# Side-chain replacements in a minibinder against a MarR family regulator

The target was a DNA-binding transcriptional regulator of the MarR family, possibly represented here by a single domain. Its binding site was a mostly helical stretch near the N-terminus.

Target sequence: MSTTPRWLNSDERRAWLAYVDFSVLLADYLNRQLRRDAGMTHADYSLLAYLSLESDGTLSMSELAERLKITRSRLTHAVNRLREVGLVDRREDPTDGRGQLAFLTDEGKALLEKVAPGHVEAVRRAVFDALTPEQVHQLAEIGEAISDALHRAENVGSDPAGLPWRRR

Starting binder, 67 residues: MSFEEALEEFLELMGELFQYLLEELRSVGATEEEREYYIRRFMRFFRNRLREFFRENGREELIPYVN

Structure prediction before any mutation:
């Protein structure tokens, strides 16, 4: 291993600072859009979206926390908030007497269907309208290279087939 | 939610975003020019968001105090 740190060079620093800058702006932009259109944060929208990927709209609290990369305590608070507005509910896991399942209500499913087109339009306006087709392609390759490396660092290896939209 | 509670939540979010920017500027050894550039960009962004927050909450009388 190197005995000195590998500092970022000027090109790498430029790229990193550009990424930090737009990630800050994008986070605010998407949260503002979802708060306006759905009355929720992007984090809450993501919770609903993860549930919707399941065929019955249901995940255990443990699986949902793992997928969202948050603690069980933070997940419980988010689920309770979404229950108060009727979008998610909980029930006891029939296969685990101490487990809880979270699931989308009919109202939660309907909200996702209503909001999704506006959210896609927000993503298009914030990111893809500023890019050429070549830049869109490059962004996909860059994102995949970085995420594959990060997945490899957490696990034995990366699996491109593991991304839901790439399994086709 | 009261206006004061909403304002506190908004300012907390903006503060978290600003701290992230400052930490990354420091961590990667940003030049003074780079630091000034990104801080100015963030401050313009923040002022615009604060003005819009006041409009959306019916508190337009507060907008002249945003600099």
């Amino acid at each position: 291993m190197s005995t000195t740190p590998r500092w970022l060079n000027s090109d790498e620093r430029r790229a990193w600072l550009a990424y930090v800058d737009f990630s800050v702006l994008l986070a605010d932009y998407l949260n503002r859009q979802l708060r306006r259109d759905a009355g929720m944060t992007h984090a809450d929208y993501s919770l609903l979206a993860y549930l919707s990927l399941e065929s019955d709209g249901t995940l255990s609290m443990s699986e949902l926390a793992e997928r969202l990369k948050i603690t069980r305590s933070r997940l419980t608070h988010a689920v309770n908030r979404l229950r108060e507005v009727g979008l998610v509910d909980r029930r006891e896991d029939p296969t685990d007497g101490r487990g809880q399942l979270a699931f989308l209500t009919d109202e939660g499913k309907a909200l996702l269907e209503k909001v999704a087109p506006g959210h896609v339009e927000a993503v298009r306006r914030a990111v893809f309208d500023a890019l050429t087709p070549e830049q869109v392609h490059q962004l996909a390759e860059i994102g995949e290279a970085i995420s594959d490396a990060l997945h490899r660092a957490e696990n034995v290896g990366s699996d491109p087939a593991g991304l839901p939209w790439r399994r086709r | 939610m009261s206006f004061e509670e909403a304002l506190e939540e908004f300012l907390e979010l903006m503060g978290e975003l600003f701290q992230y920017l400052l930490e990354e500027l420091r961590s990667v050894g940003a030049t003074e020019e780079e630091r000034e550039y990104y801080i100015r960009r963030f401050m313009r962004f923040f002022r615009n968001r604060l003005r819009e927050f006041f409009r959306e909450n019916g508190r337009e009388e507060l907008i002249p105090y945003v600099n």

The site combined hydrophobic target residues (L8, W16, L17, V20, V24, L25) with charged ones (R13, D21, D28, R32), and the binder met them with helices 1 and 2. All structures and binding outcomes were computed, and none was measured. Each variant was made from the best design so far, called the parent sequence, and compared with it. Replacements always refer to the binder.

## E24R + R49N + E56G

Binder E24 hydrogen-bonded to target W16 and lay against W16 and V20. Binder R49 touched target D28 and R32, and binder E56 formed a salt bridge with that arginine. The variant was predicted to be a large loss for binding. It could not be placed reliably on the target, perhaps because polar contacts were removed at both ends of the site.

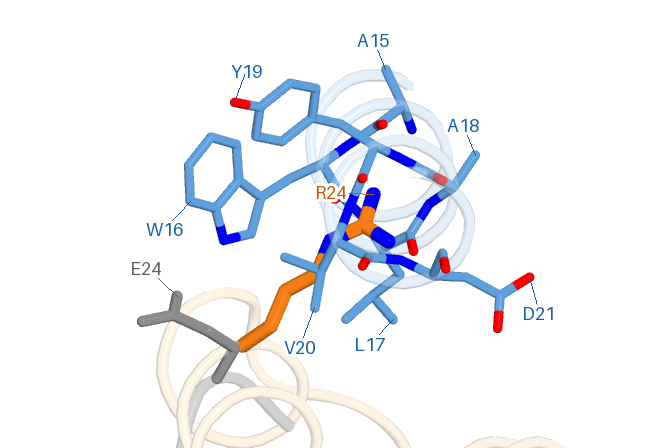
E24R laid onto the parent's pose near target W16 and V20, with the old side chain gray, the new one orange and target residues blue. Each close-up shows one of several predicted models, with close polar atoms joined by dashes; only those that persist from model to model count as bonds in the text.

## E24M + E52Y

Binder E24 engaged target W16, while binder E52 paired with target R32. Against the parent sequence, this variant likely lost on predicted binding. No dependable complex emerged. The removal of either carboxylate could have been responsible.

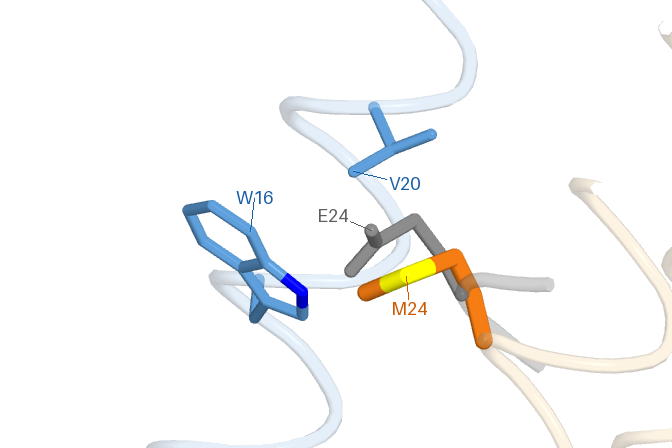
E24M beside target W16 and V20.

## E24D + E34K + R41F

Besides binder E24, the partner of target W16, this variant altered binder E34 and R41, which formed salt bridges with target R13 and D21, respectively. The replacements were expected to weaken the complex. Its geometry was uncertain, but lysine would plausibly repel target R13, and phenylalanine cannot form a salt bridge.

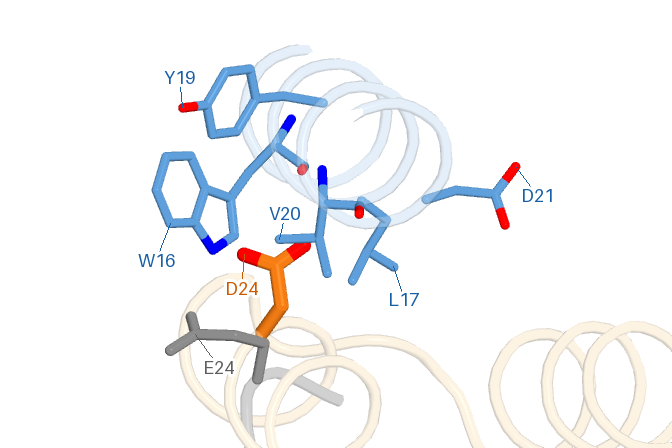
E24D laid onto the parent's pose near target W16 and V20.

## E9D + Y38E + F45L

Binder E9 had no stable target contact. In helix 2, binder Y38 rested on target L17 and D21, and binder F45 on target L25 and D28. The combination was a predicted loss for binding. The new contacts were unresolved, although reduced aromatic packing and an acid near target D21 were both possible causes.

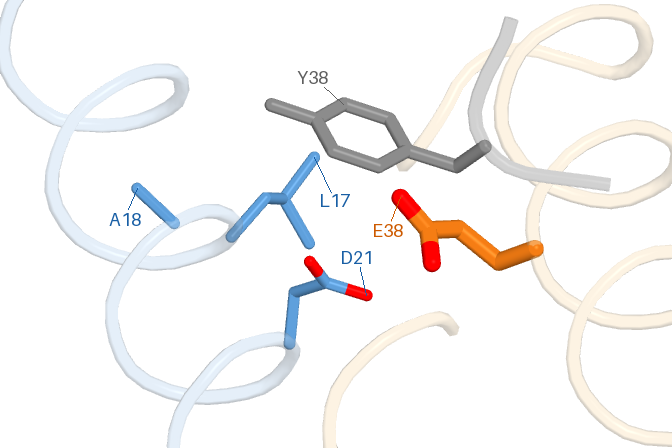
Y38E with target L17, A18 and D21.

## R41H + F45V

Binder R41 paired with target D21, and binder F45 covered target L25 and D28. The variant likely fell behind the parent sequence in modelled binding. Its placement was unreliable, possibly because the shorter side chains could not reach those partners.

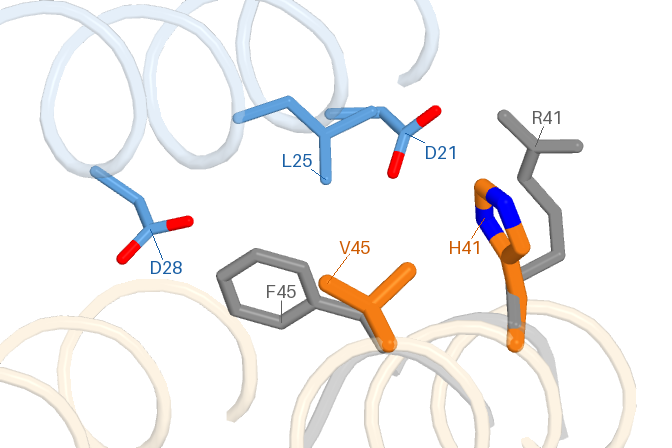
R41H and F45V with target D21, L25 and D28.

## Y20F + E34S + R49Q

Binder Y20 lay over target V20 and V24, binder E34 paired with target R13, and binder R49 touched target D28 and R32. These replacements were expected to weaken the complex greatly. No convincing arrangement was found, and the effect of losing the tyrosine hydroxyl could not be separated from that of losing the charges.

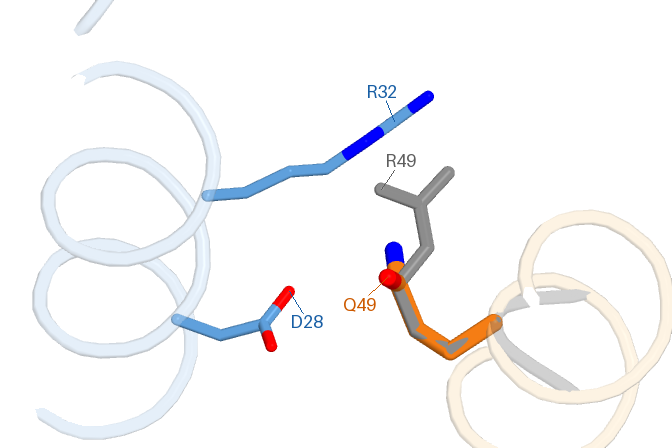
R49Q laid onto the parent's pose near target D28 and R32.

## L21F

Binder L21, in helix 1, only grazed target V20. Its replacement made little difference to predicted binding and was not kept. The phenylalanine packed against target V20 and D21, while binder F42 lost contact with target V24, so gain and loss may have cancelled.

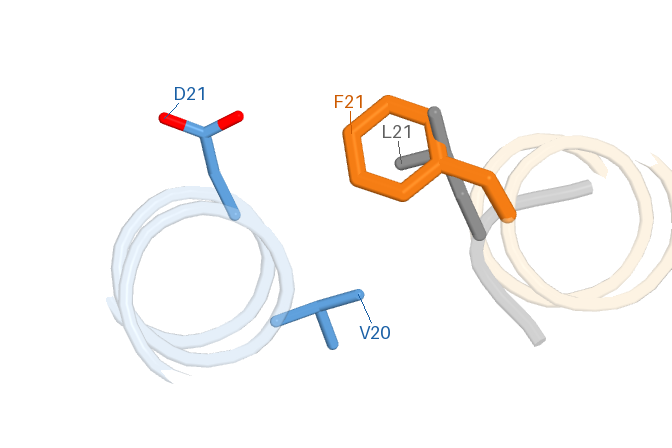
L21F with target V20 and D21.

## L17I + E24D

Binder L17 touched target V24, and binder E24 hydrogen-bonded to target W16. Against the parent sequence, the pair likely lost on computed binding. The binding mode was uncertain. Aspartate keeps the charge of glutamate but is one methylene shorter, which may have put the tryptophan out of reach.

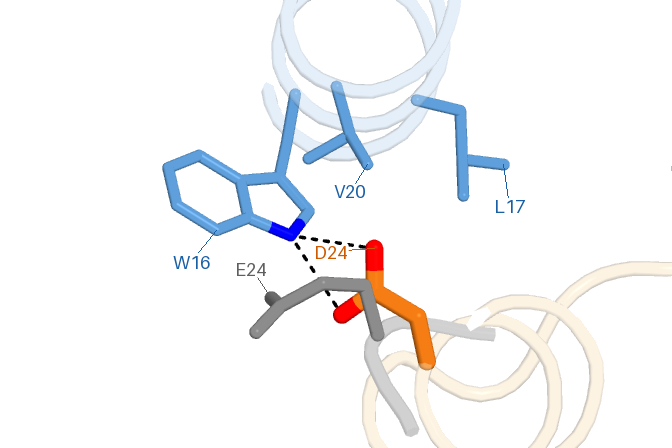
E24D with target W16, L17 and V20.

## Y20T + A30D + Y38K

Binder Y20 covered target V20 and V24, and binder Y38 met target L17 and D21. Binder A30, in a loop, brushed target R13 and L17. The variant was a large predicted loss for binding. It yielded no trustworthy complex, plausibly because polar side chains replaced rings that had shielded hydrophobic target surface.

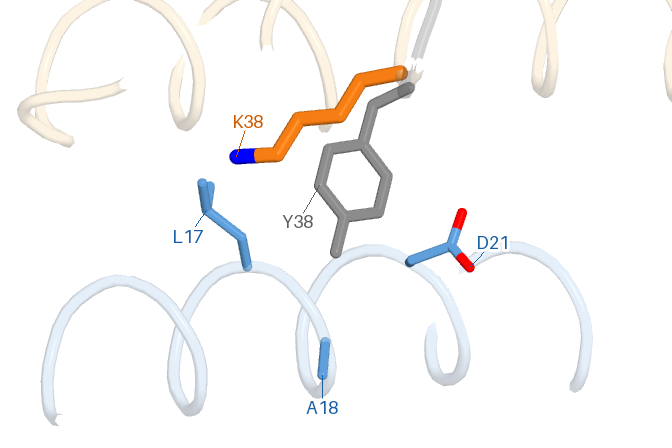
Y38K laid onto the parent's pose near target L17, A18 and D21.

## E24M

Binder E24, which contacted target W16 and V20, was here replaced alone. Methionine was expected to weaken the complex, so the starting design remained the parent sequence. The new contacts could not be assigned. Methionine offers hydrophobic packing but accepts hydrogen bonds poorly, which suggested that the bond to the tryptophan mattered.

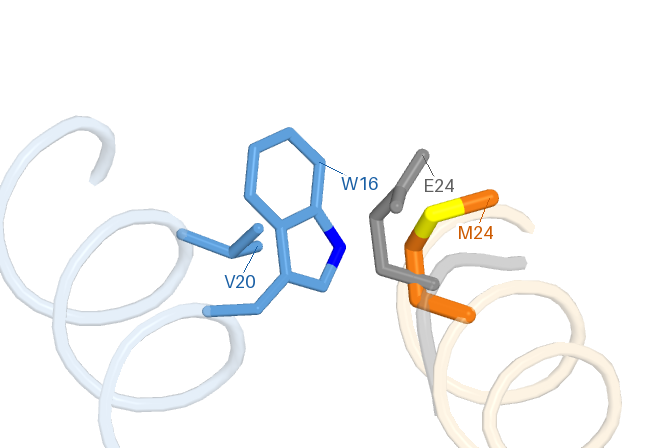
E24M with target W16 and V20.

## L17I

Binder L17, in helix 1, rested against target V24. Isoleucine was a predicted gain for binding and entered the parent sequence. It touched the same valine, while binder F42 lost its contact there, so the contacts did not explain the gain. The result did point to E24D as the likely liability in L17I + E24D.

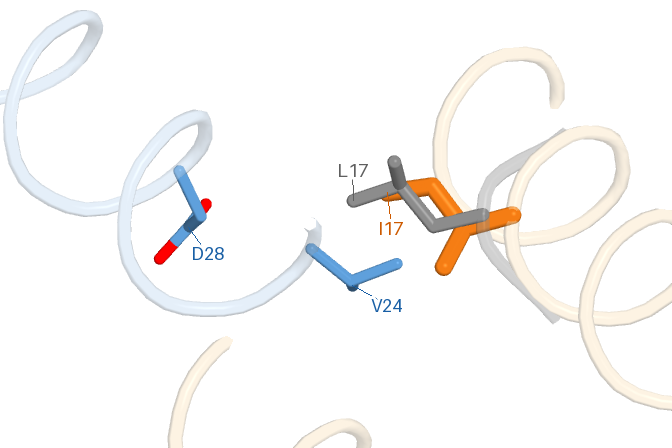
L17I with target V24 and D28.

## E34D + E52S

Binder E34 formed a salt bridge with target R13 and lay against R13 and L17, while binder E52 paired with target R32. The variant likely lost to the parent sequence on predicted binding. Binder D34 kept the bridge and the leucine contact but no longer packed against the arginine. Binder S52 hydrogen-bonded to target R32, and binder E56 regained a salt bridge there, apparently without compensating for the shortened side chains.

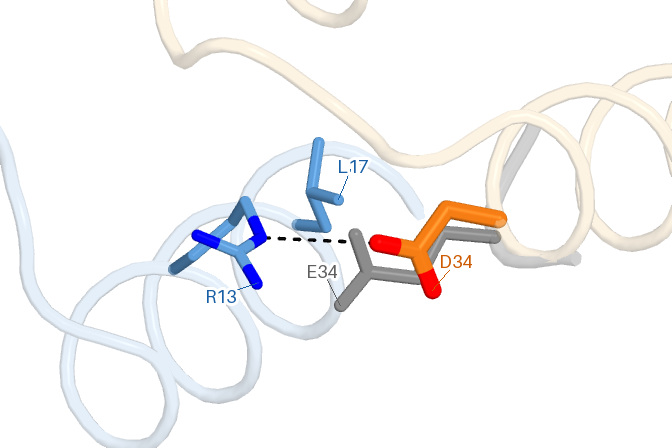
E34D near target R13 and L17, with the parent laid onto the variant's pose.

## L25M + Y38W

Binder L25 and Y38 both touched target L17, and the tyrosine also reached target D21. The pair was expected to strengthen the complex and was carried forward. Binder M25 and W38 kept those contacts, and W38 added target A18, although binder E34 lost its packing against target R13 and L17. The larger ring may have covered the target helix better, but neither replacement was tested alone.

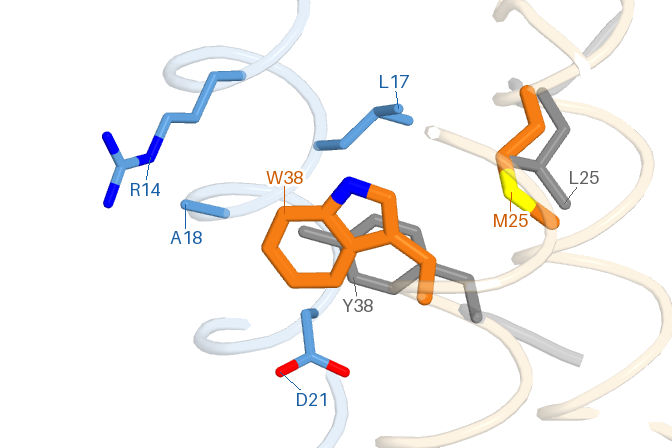
L25M and Y38W with target R14, L17, A18 and D21.

## M1Q

Binder M1, at the N-terminus, made no lasting contact with the target. Its replacement was essentially neutral for predicted binding, and the parent sequence was retained. Glutamine likewise found no steady partner, which probably explained the tie.

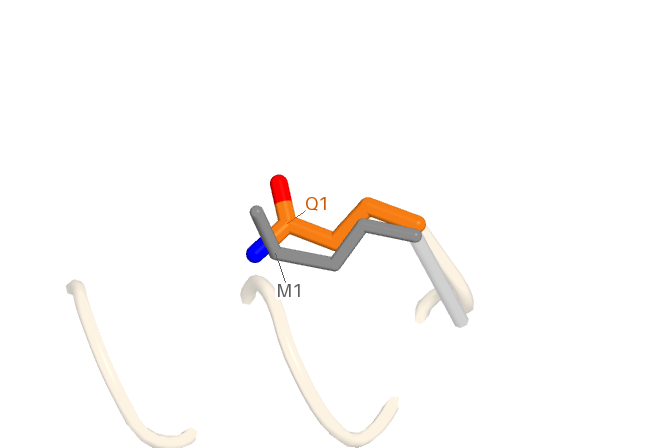
M1Q, with no target residue close enough to be drawn.

## I17L + V28N + R49L

Binder I17 touched target V24, and binder V28 sat among target L8, R13 and L17. Binder R49, close to target R32, by now formed a salt bridge with target D28. The variant likely fell far behind the parent sequence in predicted binding. No reliable placement was obtained. Undoing the favorable isoleucine, putting an amide among leucines and removing a salt bridge could each have contributed.

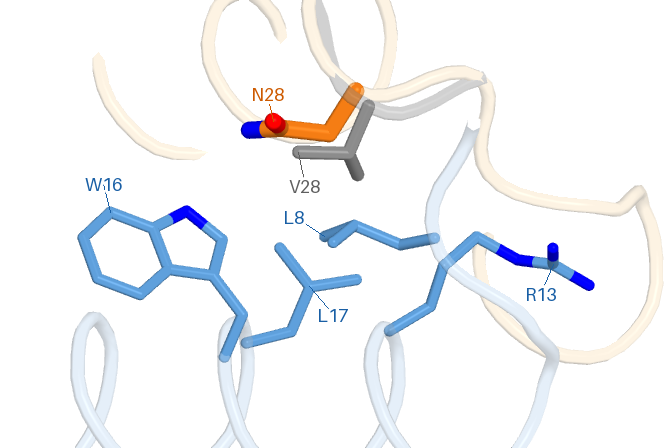
V28N laid onto the parent's pose near target L8, R13, W16 and L17.

## M1Q + L13D + I17K

Binder M1 had no steady partner, binder L13 lightly touched target D28, and binder I17 lay against target V24. The combination was expected to strengthen the complex and was adopted. Binder K17 packed against both target V24 and D28, binder D13 sat near the like charge of that aspartate, and binder Q1 remained unengaged. Lysine may have preserved packing through its aliphatic stem while bringing positive charge near both acids. However, no salt bridge was modelled for it, and its contribution was not isolated.

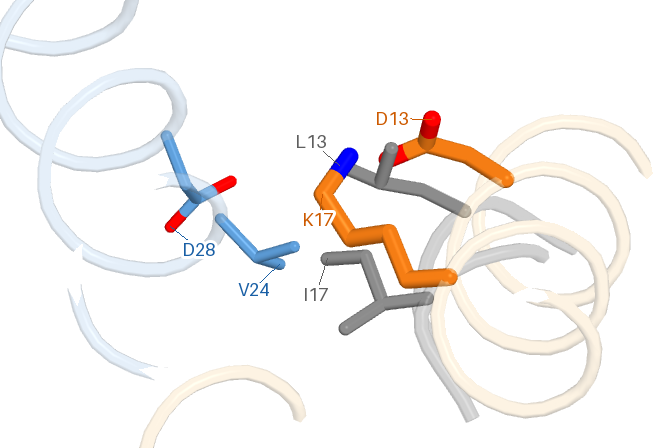
L13D and I17K with target V24 and D28.

## The best design and what the target favored

The last variant was the best overall, with predicted binding far better than that of the start. It carried M1Q + L13D + L17K + L25M + Y38W.

Final binder: QSFEEALEEFLEDMGEKFQYLLEEMRSVGATEEEREYWIRRFMRFFRNRLREFFRENGREELIPYVN

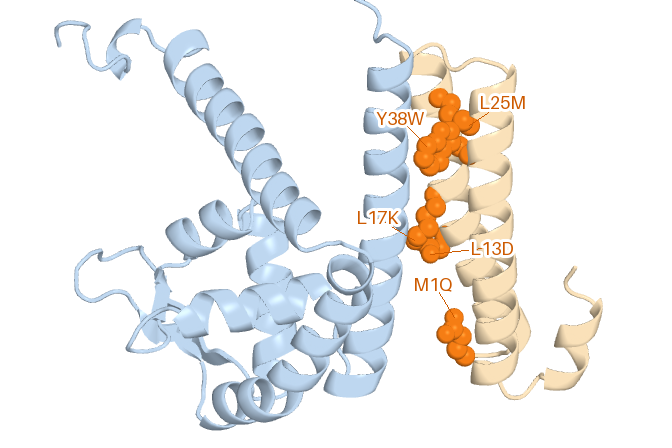
The final complex, with the target pale blue, the binder pale orange and side chains that differ from the start as orange spheres.

The predictions favored a binder that covered the hydrophobic face of the target helix. Binder Y20 lay over target V20 and V24, binder M25, V28 and W38 gathered around target L17, and binder F45 covered target L25. At binder position 17, facing target V24, isoleucine was preferred to leucine, and lysine did better still when accompanied by M1Q + L13D.

Around this core, the predictions favored long polar side chains with complementary partners: binder E24 for target W16, binder E34 and E52 for target R13 and R32, and binder R41 and R49 for target D21 and D28. They disfavored variants that shortened, neutralized or reversed these charges, shrank the aromatic residues, or made binder position 28 polar. Among these cautions, only the preference for E24 was supported by a single replacement; the others were inferred from combinations.